Designing a minibinder against a Vibrio N-acetyltransferase

The target is an N-acetyltransferase from Vibrio, with the sequence: MYEIRKAKNSDYEFLFELKKSAEFEPIKAVFGWDESVQREIHRNEWDEEKPTIIEVDGVAVGSYLMQFHSEHIYFGRFFLLPEYQGKGIGSQVLKVVITIAEQKSLPIKLCYLQGNRVGQLYKRLGFEVIGQDEQFVHMLKPRL

The starting binder is: MLTKRQRIKRKLLRVYRRIKGEEVEDISVDDVDPEEVLASVPKDDPEAKQPVRYMIAFLKKEDQ

Every structure and every effect on binding described here comes from computation, not from experiment.

The first mutant of the binder is V15I/V29P/P51V, and the modelled interface improves greatly. Positions 15 and 29 make no steady contact before or after, while Val51, in the third helix, rests on the target's Phe136 as proline did. Nearby, the binder's Glu47 gains packing against the target's Leu110 and Cys111. Removing a proline may let the helix settle, but the contacts do not explain so large a gain. This mutant becomes the template, the design on which further substitutions are made.

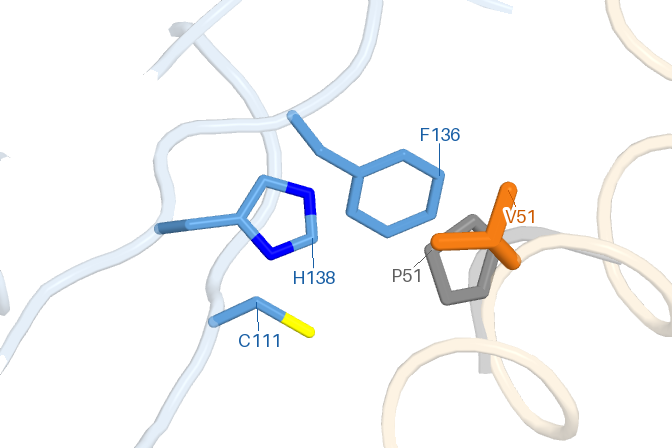
P51V beside the target's Cys111, Phe136 and His138, with the old side chain gray, the new one orange and target residues blue. Only one of the repeated predictions is pictured each time, with dashes for its possible hydrogen bonds; some don't hold up in repeat predictions, and the text doesn't count them.

P46E/K49A/R53E scores below the template. In the third helix, Lys49 and Arg53 both lose salt bridges to the target's Glu48. Glu46 replaces a proline that lay against the target's His69 and Tyr74, and pairs with Arg77, but it also sits near the like charges of Glu45 and Glu48. The binder probably becomes too negative for this acidic patch.

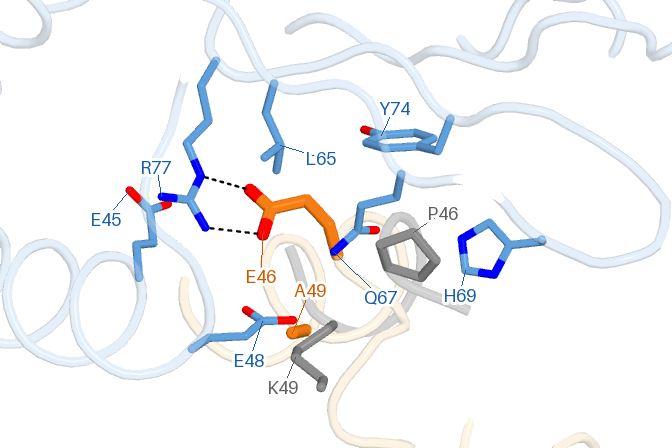
P46E and K49A with the target's Glu45, Glu48, Gln67, His69, Tyr74 and Arg77.

With D44E/E47Q/R53F, the modelled interface deteriorates sharply, and no reliable placement of the binder emerges. In the template, loop residue Asp44 touches the target's His69, while Glu47 lies along Tyr74, pairs with Lys109 and hydrogen-bonds to His138. Neutralizing both Glu47 and Arg53 removes the charges behind their salt bridges, a plausible cause.

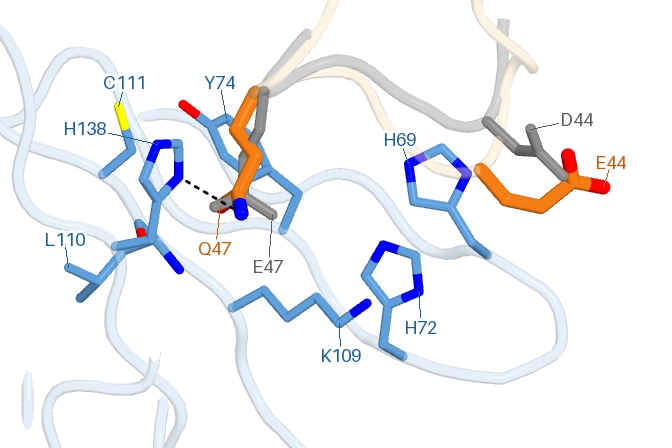
E47Q and D44E with the target's His69, Tyr74, Lys109 and His138.

K43L/R53N is a much poorer predicted binder, also without a dependable pose. Loop residue Lys43 only grazes the target's His69, whereas Arg53 lies against Asn44 and pairs with Glu48. Suspicion therefore falls on the short, neutral asparagine at 53.

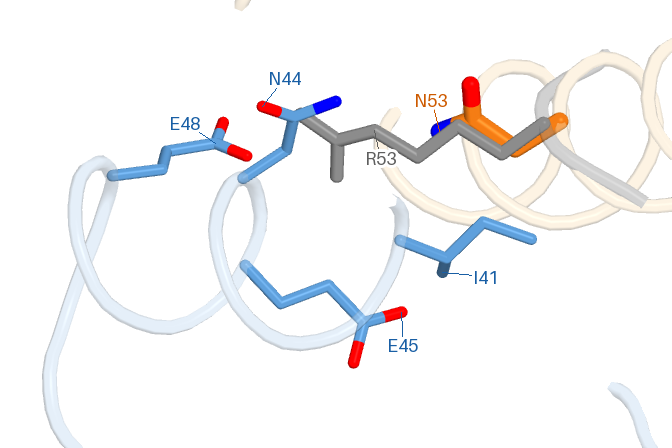
R53N with the target's Ile41, Asn44, Glu45 and Glu48.

R7L/K11P/F58W scores far below the template, and its position on the target is uncertain. In the first helix, Arg7 pairs with the target's Glu134, and Lys11 with Asp133. Both charges disappear, and proline may also distort that helix. Any effect of enlarging Phe58, which rests on the target's Phe31, cannot be separated out.

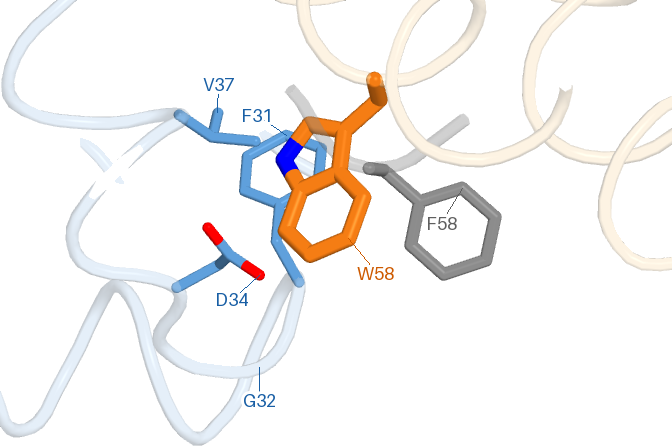
F58W with the target's Phe31, Gly32, Asp34 and Val37.

For K43H/R53L/Q64S, the modelled interface deteriorates severely, leaving no trustworthy pose. Lys43 and the terminal Gln64 hardly reach the target, so the likeliest cause is again position 53, where leucine cannot form a salt bridge with the target's Glu48.

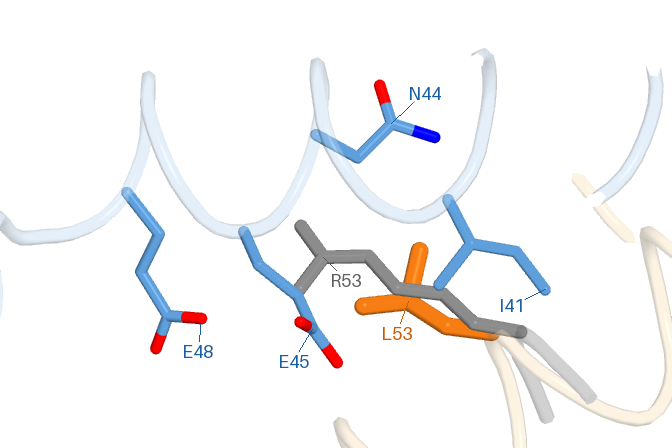
R53L with the target's Ile41, Asn44, Glu45 and Glu48.

K11Y/D44N/A57I is a far poorer predicted binder and cannot be placed with confidence. Tyrosine lacks the charge with which Lys11 meets the target's Asp133, and Asn44 neutralizes the loop residue beside the target's His69. Ala57, in the third helix, brushes the target's Val37, Gln38 and Ile41, where isoleucine may be too bulky.

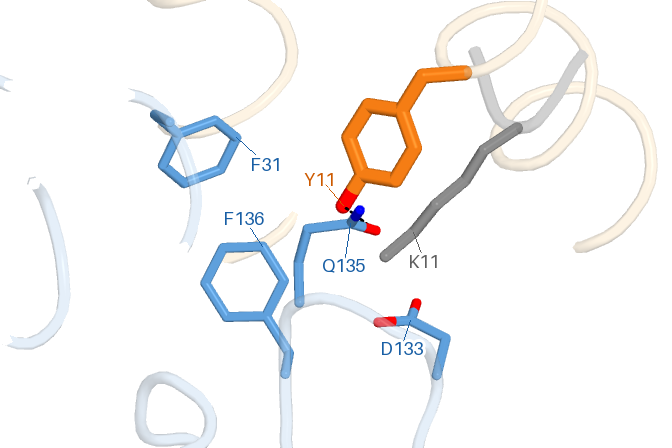
K11Y with the target's Phe31, Asp133, Gln135 and Phe136.

K49R/F58W/Q64Y scores well below the template. Arg49 keeps the salt bridge to the target's Glu48, and Tyr64 makes no lasting contact. Trp58 stays on the target's Phe31, bonds to its backbone and reaches Val37. Elsewhere, the binder's Ile8 leaves Phe31, and its Glu47 loses the hydrogen bond to His138. The larger ring may disturb the overall fit despite its local gains.

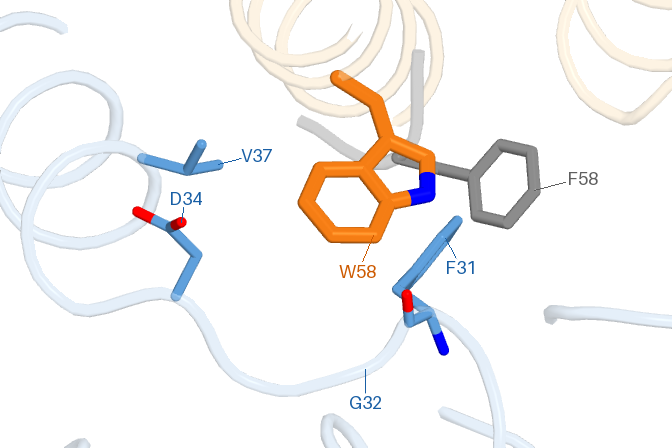
F58W with the target's Phe31, Gly32, Asp34 and Val37.

R7Y/F58D/K61F makes the modelled interface deteriorate badly, with no credible pose. Asp58 puts a charge where a ring lay on the target's Phe31. Meanwhile, Arg7 and Lys61 give up positive charges beside the target's Glu134 and Asp34, respectively. Each could be a mismatch.

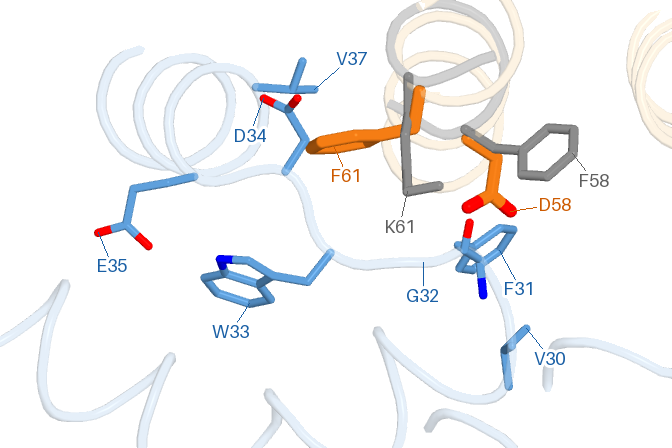
K61F and F58D, laid onto the template's pose, with the target's Phe31, Gly32, Trp33, Asp34 and Val37.

V51Y/K61E is a much poorer predicted binder, again with an unresolved pose. Lys61, late in the third helix, lies along the target's Gly32, Trp33 and Asp34, and glutamate there may be repelled by the aspartate. Tyrosine may also be too large for valine's place against the target's Phe136.

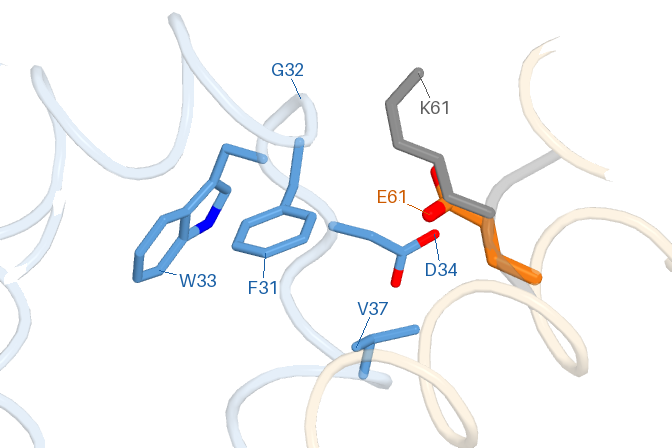
K61E with the target's Phe31, Gly32, Trp33, Asp34 and Val37.

K43N/V51M/K61Q falls far below the template in score. Asn43 remains peripheral, and Met51 reaches past the target's Phe136 to His138, while the binder's Glu47 loses its hydrogen bond to that histidine. Gln61 bonds to the backbone of the target's Phe31 but brings no charge to Asp34. Crowding at 51 or neutrality at 61 could be responsible.

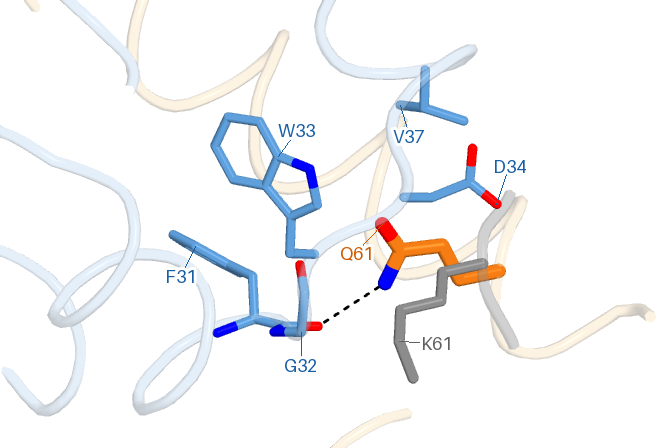
K61Q with the target's Phe31, Gly32, Trp33, Asp34 and Val37.

With E22K/D26G/A57G, the modelled interface improves greatly. Loop positions 22 and 26 have no steady target contact in either form, and Gly57 merely grazes the target's Val37, where alanine also brushed Gln38 and Ile41. The contacts offer little explanation, although extra room at 57 or a less negative binder might help. All three substitutions enter the template.

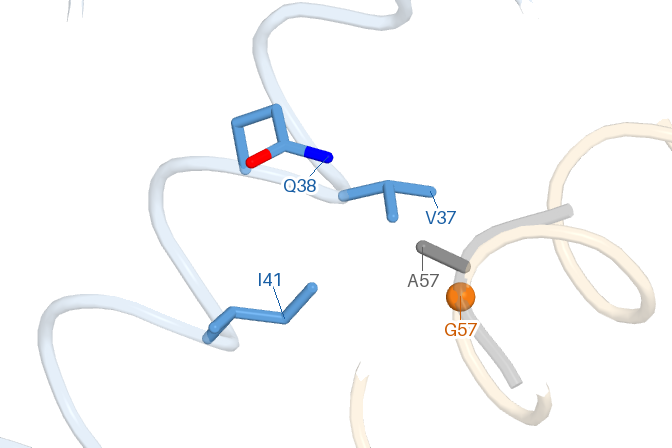
A57G with the target's Val37, Gln38 and Ile41.

Q50V/F58Y is a better predicted binder and becomes the template. Tyr58 keeps a ring on the target's Phe31, adds packing against Asp34 and Val37, and hydrogen-bonds to Gln38 and the Gly32 backbone. The binder's Tyr54 now engages Gln38 too. Val50 gives up glutamine's hydrogen bond to the target's Tyr74, and the binder's Lys4 and Arg7 lose their links to Val30 and Glu134. Tyrosine's combination of ring and hydroxyl plausibly outweighs these losses, though it is not tested alone.

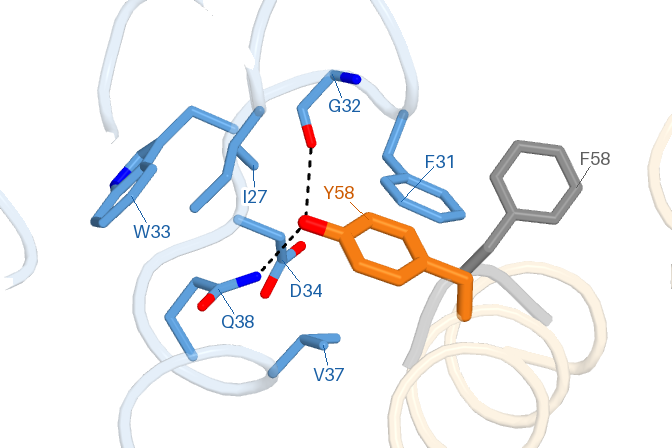
F58Y with the target's Phe31, Gly32, Asp34, Val37 and Gln38.

Y54N/M55Y/Y58M scores far below this template. Tyr54, in the middle of the third helix, packs against the target's Phe31, Gln38, Ile41 and Phe136 and hydrogen-bonds to Lys19 and Gln38. Asparagine retains only the Phe31 contact and the Gln38 bond, and Met58 only the Phe31 contact. Tyr55 stays on Phe31, like methionine, and adds a bond to the target's Gln135, apparently too little to replace the lost rings.

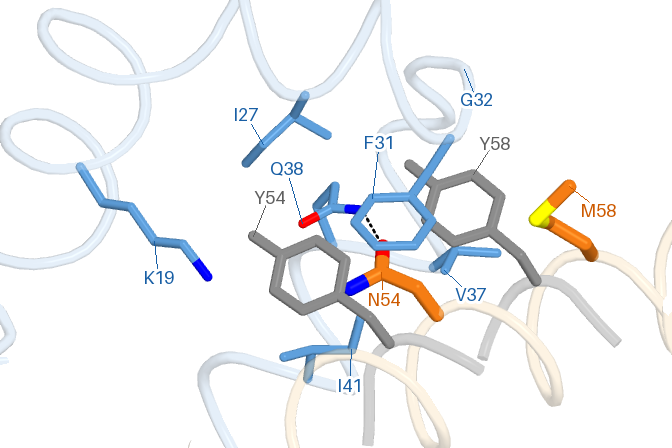
Y54N and Y58M with the target's Lys19, Phe31, Gly32, Val37, Gln38 and Ile41.

Under R53F/Y54H/Y58K, the modelled interface deteriorates greatly and the binder shifts. Phe53 packs on the target's Glu40, Ile41 and Asn44, but the salt bridge to Glu48 is gone. His54 no longer reaches the target's Lys19 or Phe136, and Lys58 trades tyrosine's broad packing for a bond to the Phe31 backbone. The new contacts seem a poor exchange for the old.

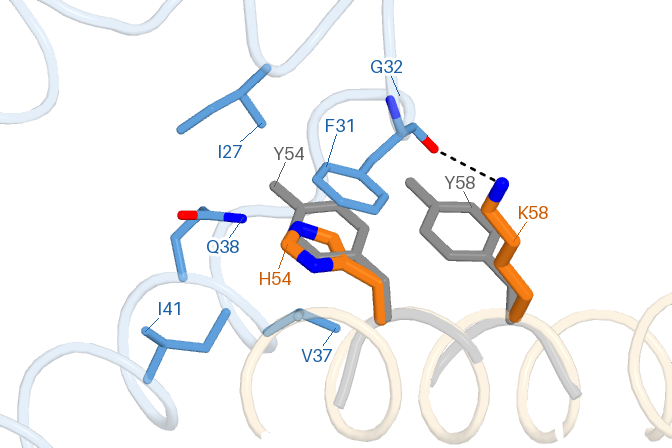
Y54H and Y58K, with the old binder laid onto the new pose, beside the target's Phe31, Gly32, Val37, Gln38 and Ile41.

K11R/R53A/Y58E is a far poorer predicted binder with no convincing pose. Arg11 preserves the charge facing the target's Asp133, so the other substitutions are stronger suspects. Ala53 cannot pair with the target's Glu48, and Glu58 replaces a ring with an acid near Phe31 and Asp34.

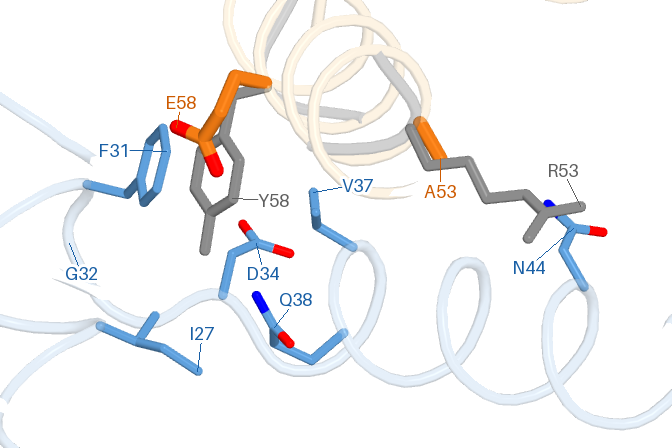
Y58E and R53A, laid onto the template's pose, with the target's Phe31, Asp34, Val37, Gln38 and Asn44.

V50E/Y54R/Y58E scores far below the template, and its pose is likewise undetermined. Both tyrosines give way to charged residues against the target's nonpolar Phe31, which probably undermines the central packing. Glu50 also brings an acid to a position that skirts the target's Glu45.

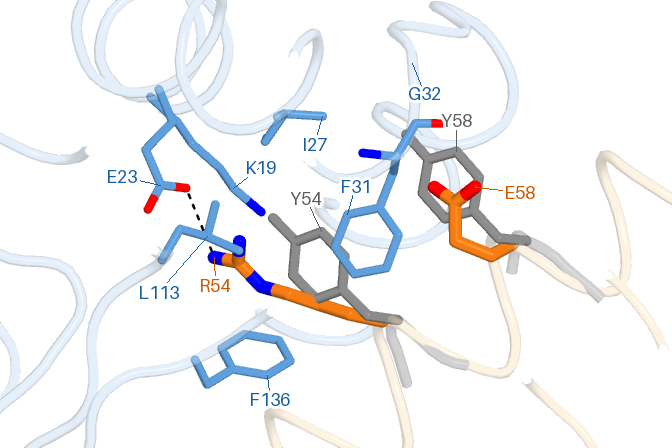
Y54R and Y58E with the target's Lys19, Glu23, Ile27, Phe31 and Phe136.

The best design is therefore the Q50V/F58Y mutant, which also carries V15I/V29P/P51V and E22K/D26G/A57G. It scores far above the start, with a confidently modelled interface, and its sequence is: MLTKRQRIKRKLLRIYRRIKGKEVEGISPDDVDPEEVLASVPKDDPEAKVVVRYMIGYLKKEDQ

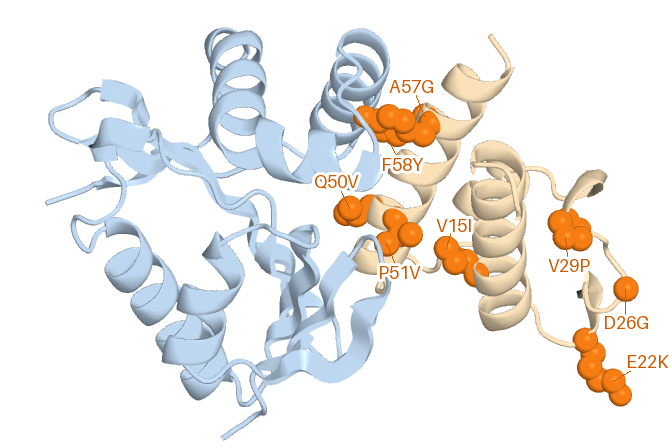
The final complex, with the target pale blue, the binder pale orange and side chains that differ from the start as orange spheres.

The predictions favor an interface carried mainly by the binder's third helix, although substitutions always come in groups and individual roles remain inferred. At its center, tyrosines at 54 and 58 pack around the target's Phe31 and hydrogen-bond to Gln38, with Met55 alongside. Compact residues appear to suit the neighboring positions: valine at 51 against the target's Phe136, and glycine at 57 beside Val37.

Around this core, the models favor positive side chains facing the target's acids: Lys11 at Asp133, Lys49 and Arg53 at Glu48, Lys60 at Glu40 and Lys61 at Asp34. The binder's Asp44, Pro46 and Glu47 hold the region around the target's His69, Tyr74 and His138. The predictions argue against removing Arg53, adding acids opposite acidic patches, enlarging positions 51 and 57, or exchanging the central tyrosines for smaller or charged residues. Even tryptophan at 58 appears only in mutants that score below their template.